The target is a bacterial VOC family protein: MIEPIGIYHIGIPVDDLDRAEGFYTKVLGMKVAARIGESGARLVRLKCGDADVVLFQRPRPLRRNTLQEDGIAHQAFEVAPETFDEAVAFLKSQGYYHEGPVVRPSGRAVYFFDSEGNYQQLHASQ

The starting binder is an antibody Fv: VH: EVQLVESGGGLVQPGGSLKLSCAASGFTFRSNFMNWVRQAPGKGLEWVARILSKSNNYDTYYADSVKDRFTISRDDSKNTAYLQMNNLKTEDTAVYYCARINFSYGDREDYWGQGTLVTVSS VL: QTVVTQEPSLTVSPGGTVTLTCGSSTGAVTGANPVNWVQQKPGQAPRGLIGSTNNRLSGTPARFSGSLLGGKAALTLSGVQPEDEAEYYCLLGFSNHRVFGGGTKLTVL

Predicted structure:
């Protein structure tokens, strides 16, 4: 039986690595831990709490799911409950498309897209 | 075959009300977000409103120009979307389209109706 | 007030290549503002061409492609045909809203 002990990282495919790094650092407030590889095989590793977010550049444009269907694959980034309203206000102030905020049994959530069109969520626990 | 059929347009005086209907067939209506888009005579397209699916709590969104006057709704048992238009103004004169607009990379379909004309005139 | 800007008109010869752009008054257009492209021929209902910035819809000819270019959304037609003469609208997502551009009238001469 395989017994994982945690998430080491999540990988997010991107079309433009420099643009995506800008989004994850300037909009989502993550810090760069490493930049790895050369032209054509580049990736960026970011710190996000106890796990890493790895942005990796694909050789051709990525097609992504949107909010049209239930069960769309995404990542949920946790934010402190006291900062959630400010985060939503920031998305609005920058003109980023978003759905919500909504109330769930687990807390509050807002859904948006990163600079590459990847579907994402911010979550604040109750 | 997919169809979206709008109805309920007509002539109305300023301050009046109309309710538009959009009858859908040929796709799974209950799983889809629905939109109203309008086009004033000789003008471009203007997004009006959107209603989400049941699994998204039927959340509704409106353009600022119609907020608090228009209400989008749906009846999944009848495969029908609605637009209740209150306190109509002459600038609301337009052809009103019902649309299912693709937002998903894996979904390759948009659907548009043929439109229904609303004329707001004294 | 968000303004979405398109070229009012463009002209292209049959077989030529043309790029239509879609810009935002709020800043660069990225994947964070998903773009749809819609075609409308005179006297007809609108027809979707591209969703999610670069996802060519069913029935959209391969000569149509969507992209991000220079901080704008772009629709490129390569090998333009006479039947491509139409008005083209982009639709951008902002906050809880969607906003159409003013439209580009494409003339094929």
């Amino acid at each position: 039986m395989i017994e994982p002990i945690g998430i080491y990282h999540i990988g997010i495919p991107v079309d433009d690595l420099d643009r995506a790094e800008g989004f994850y650092t300037k909009v989502l407030g993550m810090k760069v831990a490493a930049r790895i590889g050369e032209s054509g095989a580049r990736l960026v590793r970011l710190k996000c709490g106890d796990a890493d977010v790895v942005l990796f550049q694909r050789p051709r444009p990525l097609r992504r799911n949107t909010l049209q269907e239930d069960g769309i694959a995404h990542q949920a980034f946790e934010v402190a409950p006291e900062t959630f309203d400010e985060a939503v206000a920031f998305l609005k102030s920058q003109g980023y498309y978003h759905e919500g905020p909504v109330v769930r049994p687990s807390g509050r959530a807002v859904y948006f897209f990163d600079s590459e069109g990847n579907y994402q969520q911010l979550h604040a626990s109750q | 075959e997919v169809q979206l059929v709008e109805s309920g347009g007509g002539l109305v005086q300023p301050g009046g009300s109309l309710k538009l209907s959009c009858a859908a067939s040929g796709f799974t209506f209950r799983s889809n977000f629905m939109n109203w888009v309008r086009q004033a005579p000789g003008k471009g397209l203007e997004w009006v409103a959107r209603i989400l699916s049941k699994s998204n709590n039927y959340d509704t969104y409106y353009a600022d120009s119609v907020k608090d006057r228009f209400t989008i709704s749906r009846d999944d048992s009848k495969n029908t979307a609605y637009l209740q238009m209150n306190n109509l103004k002459t600038e609301d004169t337009a052809v009103y389209y019902c649309a299912r607009i693709n937002f998903s990379y894996g979904d390759r379909e948009d659907y548009w109706g043929q439109g229904t004309l609303v004329t707001v005139s004294s | 007030q968000t303004v979405v800007t398109q070229e009012p008109s463009l002209t292209v010869s049959p077989g030529g290549t043309v790029t239509l752009t879609c810009g935002s008054s709020t800043g660069a257009v990225t994947g964070a503002n998903p773009v749809n492209w819609v075609q409308q021929k005179p006297g007809q209902a609108p027809r979707g061409l591209i969703g999610s910035t670069n996802n060519r819809l069913s029935g959209t000819p391969a000569r149509f492609s969507g992209s991000l270019l220079g901080g704008k959304a772009a629709l490129t037609l390569s090998g333009v045909q006479p039947e491509d003469e139409a008005e083209y609208y982009c639709l951008l997502g902002f906050s809880n809203h969607r906003v159409f551009g003013g439209g580009t009238k494409l003339t094929v001469l």

Binder residues carry H: (heavy) or L: (light) and are numbered sequentially along each chain; target residues have no prefix. Nothing here is measured: all structures and effects on binding are computed.

The site is mostly loops, with some strand and helix. CDR-L1 lies against G95 to Y97 and F113 to S115, while CDR-L3 hydrogen-bonds to the backbone around H98. H:R50 reaches Y97 and E99, and H:Y105 rests on R63 and R64. Each mutant is compared with its parent sequence, the best design so far, and its changes are carried forward only where stated.

## Mutant 1: H:R50M

If H:R50M is made, does binding suffer? Yes, it is predicted to. This CDR-H2 arginine hydrogen-bonds to Y97 and forms a salt bridge with E99. Methionine can replace neither interaction, which probably explains the loss, though the mutant cannot be placed reliably.

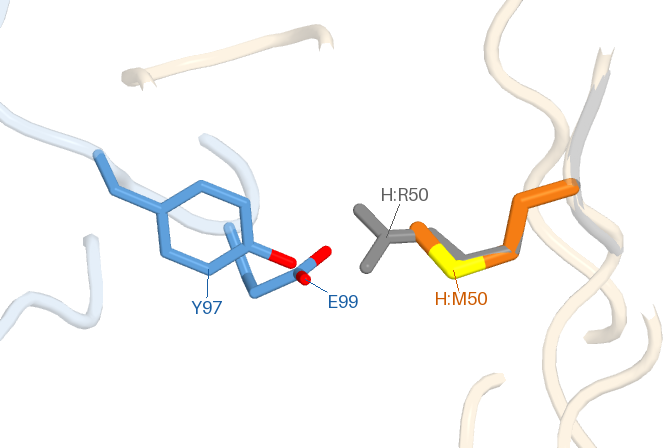
H:R50M overlaid on the parent pose near Y97 and E99, with the old side chain gray, the new one orange and target residues blue. Dashes in these pictures mark polar contacts in a single prediction; the text counts only contacts that most of the models share.

## Mutant 2: L:S52D

Does L:S52D make the binder stick better? No, predicted binding worsens. The CDR-L2 serine only grazes R64. Aspartate might seem a natural partner for that arginine, but no dependable pose emerges, and the contacts leave the loss unexplained.

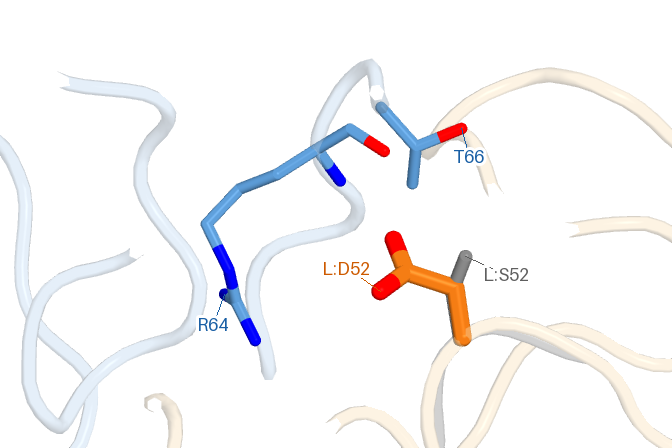
L:S52D overlaid on the parent pose, with R64 and T66.

## Mutant 3: L:G31H

How does L:G31H rate for binding? Harmful, the prediction says. The CDR-L1 glycine makes a backbone hydrogen bond with S115. Histidine's placement is uncertain, but such a close approach may leave no room for a side chain.

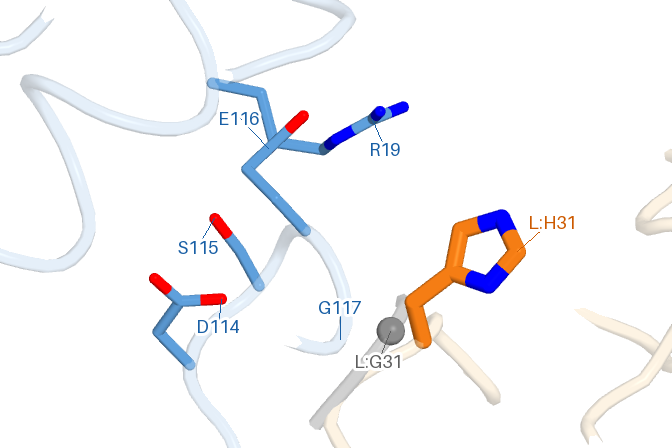
L:G31H with R19 and D114 to G117.

## Mutant 4: L:P34Y

Does L:P34Y hold the target more firmly? No, less firmly, as modelled. Proline in CDR-L1 sits against the rings of Y97 and F113. The new contacts are unresolved; tyrosine may crowd this patch or loosen a loop that proline stiffens.

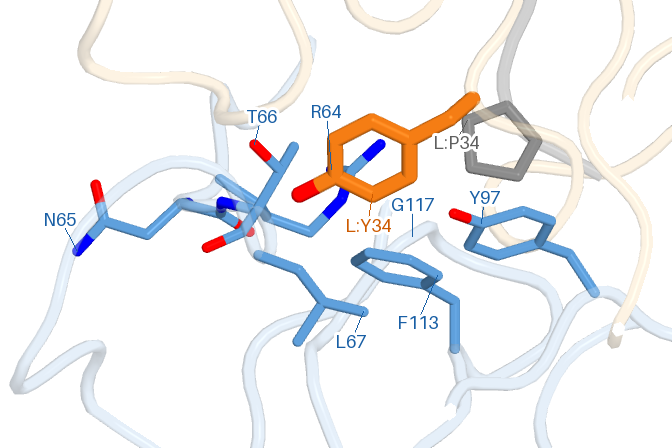
L:P34Y overlaid on the parent pose, with residues including Y97 and F113.

## Mutant 5: H:S104I and L:A32S

What do H:S104I and L:A32S do to target engagement? It is predicted to weaken. H:S104 in CDR-H3 brushes N65, T66 and Q68, while L:A32 nestles against Y96 and bonds to the D114 backbone. Serine may suit that aromatic neighbour less well, but the mutant's pose is unclear and neither change can be blamed alone.

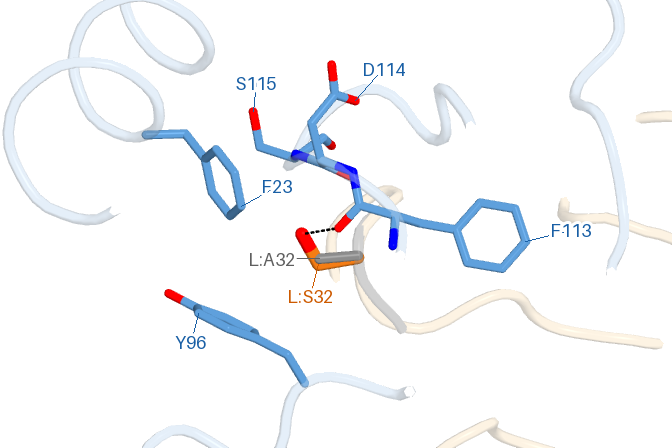
L:A32S with F23, Y96 and F113 to S115.

## Mutant 6: L:F94Y

With L:F94Y, does the binder become less sticky? No, it is predicted to become stickier. The CDR-L3 phenylalanine only skims G95, Y96 and Y97, whereas tyrosine settles against G95. Nearby, L:R98 gains a hydrogen bond to Y97, and L:N96 loses one to the H98 backbone. A ring with a polar tip may better suit this loop's exposed backbone. L:F94Y joins the parent sequence.

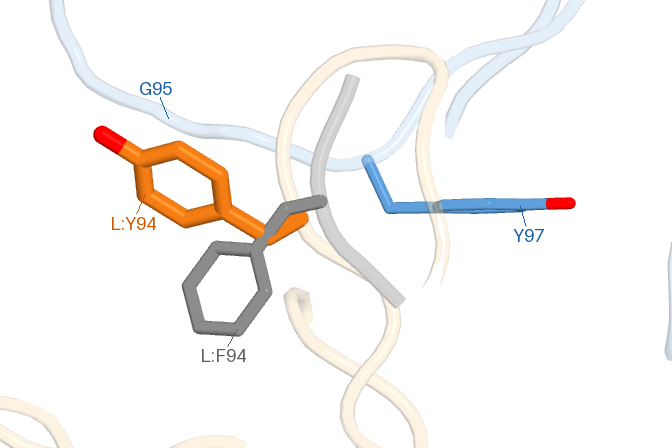
L:F94Y with G95 and Y97.

## Mutant 7: L:G93L and L:N96D

Does binding suffer with L:G93L and L:N96D? Yes, predicted binding suffers badly. L:G93 lightly touches G95 and Y97, and L:N96 leans on H98. No trustworthy pose remains. Added bulk or added negative charge could disturb CDR-L3, but their effects cannot be separated.

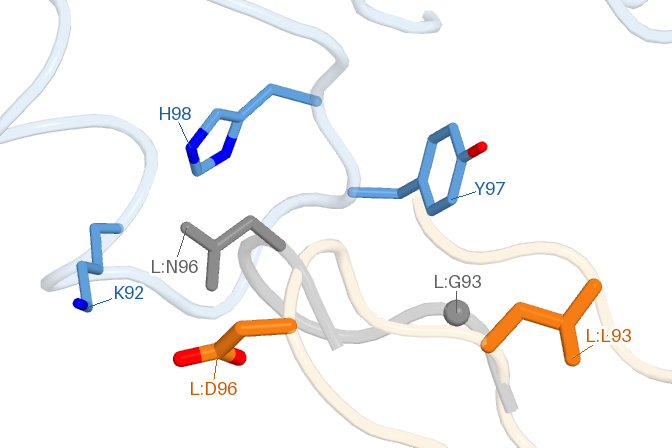
L:G93L and L:N96D with K92, Y97 and H98.

## Mutant 8: H:D107F

Does H:D107F improve the binder's grip? No, computed binding gets worse. Neither aspartate nor phenylalanine keeps a lasting target contact at this CDR-H3 position, although H:F103 now meets Y97. The contacts do not explain the decline; a hydrophobic ring left without a partner is one possibility.

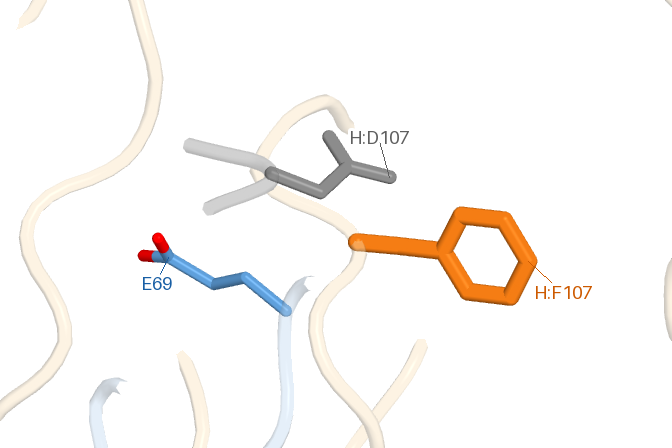
H:D107F with E69.

## Mutant 9: H:F103V

How should H:F103V be rated? Very harmful to predicted binding. The parent's phenylalanine has no persistent target contact, yet the valine mutant cannot be positioned with confidence. The ring may support the shape of CDR-H3 in a way that small, branched valine cannot.

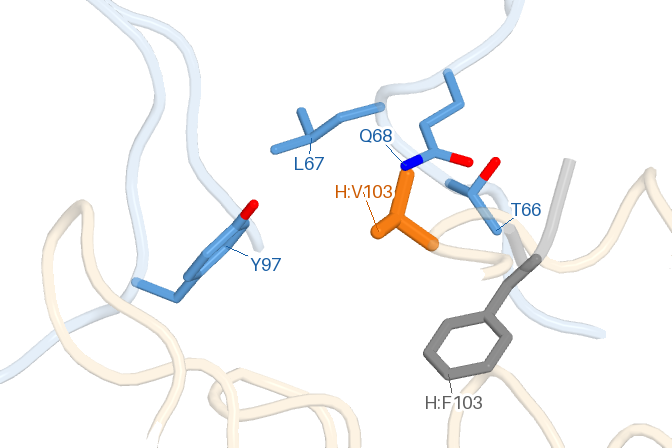
H:F103V overlaid on the parent pose, with T66 to Q68 and Y97.

## Mutant 10: L:S52Y

Is the target bound more firmly with L:S52Y? No, far less firmly, by prediction. Serine just reaches R64, and where tyrosine would sit is unknown. Since aspartate also loses here, the position may need a small, neutral side chain.

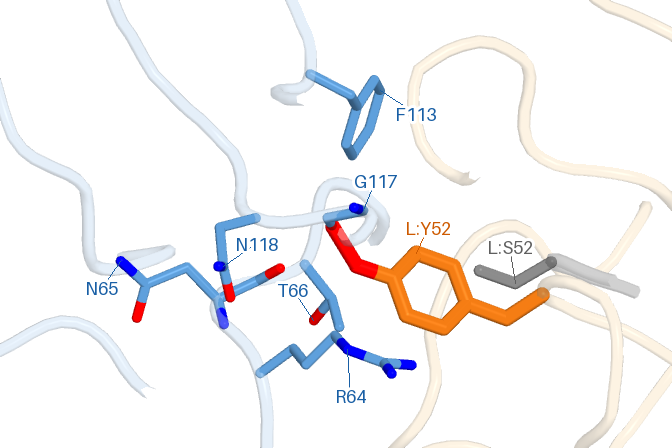
L:S52Y with R64 to T66, F113, G117 and N118.

## Mutant 11: L:A32T

What does L:A32T mean for engagement? Much weaker engagement is expected. Alanine fits against Y96 while its backbone bonds to D114; the threonine mutant has no reliable geometry. Its branched, polar side chain may be too much for a snug aromatic site.

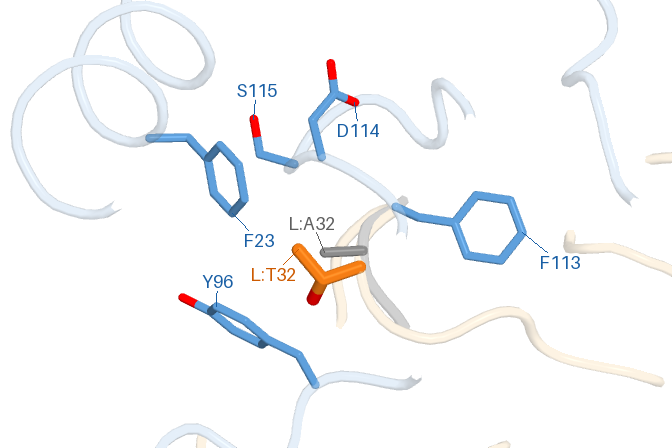
L:A32T with F23, Y96 and F113 to S115.

## Mutant 12: H:S104P and H:D107F

Do H:S104P and H:D107F make the binder less sticky? No, it is modelled as stickier. Where serine grazes Q68, proline presses against Y97 and F113, and H:F107 now brushes T66, L67 and Q68. H:F103 also gains contact with Y97, and H:Y105 with Y119.

H:D107F alone loses on this same parent sequence, so proline appears to make the difference, perhaps by shaping CDR-H3 and offering a nonpolar ring to the aromatic patch. Whether it would help without H:F107 is untested. Both changes are carried forward.

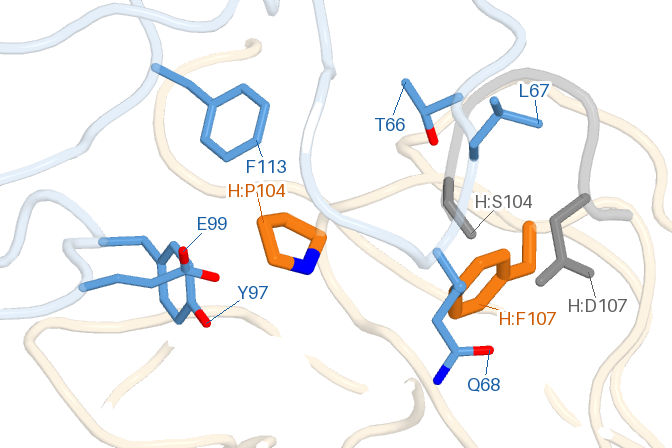
H:S104P and H:D107F with T66 to Q68, Y97, E99 and F113, the old binder overlaid on the new pose.

## Mutant 13: H:N56F

If H:N56F is made, is binding impaired? No, predicted binding improves. The CDR-H2 asparagine scarcely reaches D70 and R104, whereas phenylalanine lies against E99, V102 and Y111. The pose shifts: H:F33 meets E99, H:R50 rests against Y97, and H:S55 trades a hydrogen bond to D70 for a backbone one to R104. Covering the nonpolar strand surface of V102 and Y111 plausibly drives the gain. H:N56F enters the parent sequence.

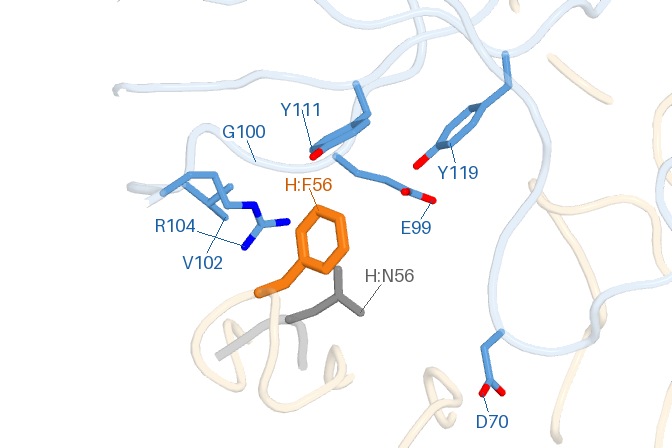
H:N56F with residues including D70, E99, V102, R104 and Y111.

## Mutant 14: L:G31D

How does L:G31D rate as a change? Very harmful, according to the prediction. Glycine still bonds to the S115 backbone in the parent, while the mutant's arrangement is uncertain. With histidine also losing, glycine's small size or backbone freedom is probably what matters.

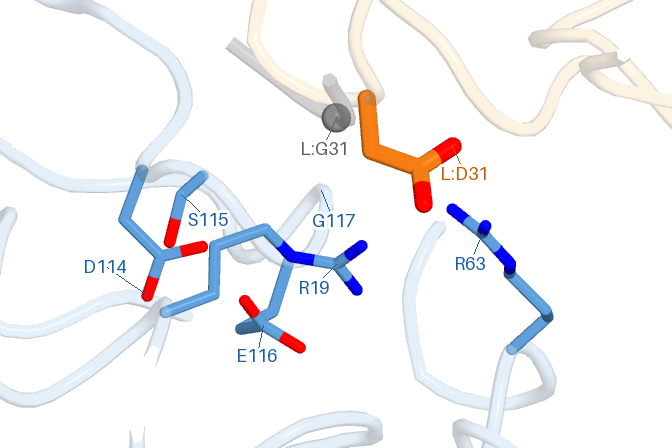
L:G31D with R19, R63 and D114 to G117.

## Mutant 15: L:P34F

Does L:P34F give a firmer hold? No, the computed hold is weaker. Phenylalanine keeps proline's partners, Y97 and F113, but L:N33 loses its hydrogen bond to the G95 backbone. As with tyrosine, a large ring may distort CDR-L1.

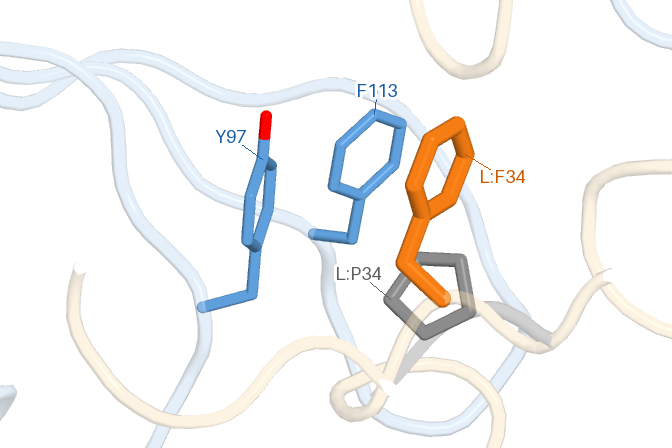
L:P34F with Y97 and F113.

## Mutant 16: H:F33R

How does H:F33R affect engagement? Little change is predicted. Both side chains lie against E99 from CDR-H1; arginine adds a salt bridge, and H:L52 also comes against E99. The cost of stripping water from the charges may cancel the benefit. The parent sequence keeps H:F33.

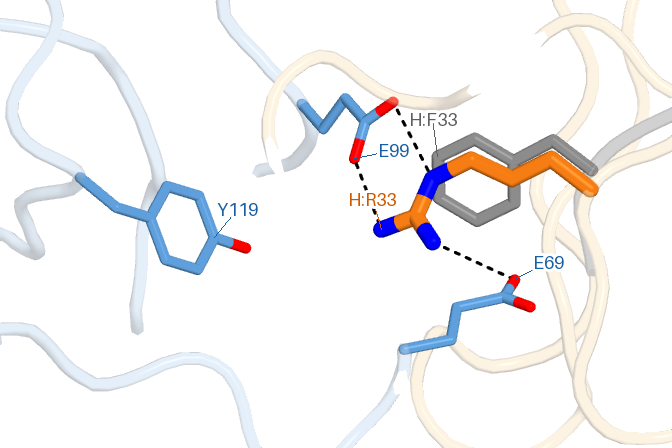
H:F33R with E69, E99 and Y119.

## Mutant 17: H:S31T and H:F56L

With H:S31T and H:F56L, is the binder less sticky? Yes, far less, as modelled. Neither H:S31 nor H:T31 holds a target contact. Leucine keeps V102 and Y111 but loses phenylalanine's contact with E99, and L:P34 slips off Y97. Losing the broad ring is a plausible cause, though the two changes are not tested separately.

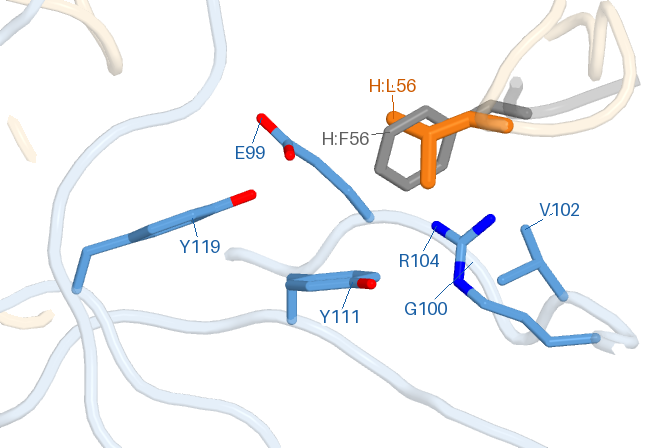
H:F56L with residues including E99, V102 and Y111.

## The resulting design

The best design combines L:F94Y, H:S104P, H:D107F and H:N56F: VH: EVQLVESGGGLVQPGGSLKLSCAASGFTFRSNFMNWVRQAPGKGLEWVARILSKSFNYDTYYADSVKDRFTISRDDSKNTAYLQMNNLKTEDTAVYYCARINFPYGFREDYWGQGTLVTVSS VL: QTVVTQEPSLTVSPGGTVTLTCGSSTGAVTGANPVNWVQQKPGQAPRGLIGSTNNRLSGTPARFSGSLLGGKAALTLSGVQPEDEAEYYCLLGYSNHRVFGGGTKLTVL

It is predicted to bind far better than the start, with moderate confidence in the modelled interface.

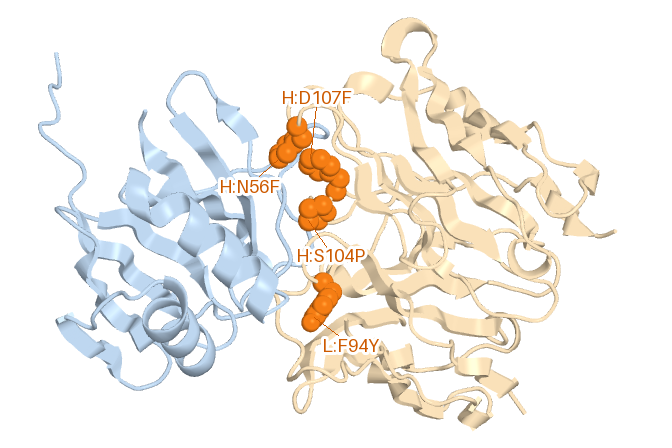
The final complex, with the target pale blue, the binder pale orange and side chains that differ from the start as orange spheres.

## What the target wants

The predictions favor a compact CDR-L1 that lies close to the target backbone: glycine at L:31 beside S115, alanine at L:32 against Y96, and proline at L:34 on Y97 and F113. L:T30 adds packing against R19 and S115, L:N33 and L:S95 hydrogen-bond to the target backbone, and tyrosine is preferred to phenylalanine at L:94, beside G95.

On the heavy chain, they favor arginine at H:50, hydrogen-bonded to Y97, and an aromatic ring at H:56 across E99, V102 and Y111. In CDR-H3, they favor keeping H:F103 and pairing H:P104 with H:F107; in the final pose, H:F107 meets Q68 and H:Y105 covers I72 and Y119. H:33 accepts phenylalanine or arginine against E99.

They disfavor larger side chains at L:31, L:32 and L:34, aspartate or tyrosine at L:52, H:D107F without the proline, and the pairs L:G93L with L:N96D and H:S31T with H:F56L.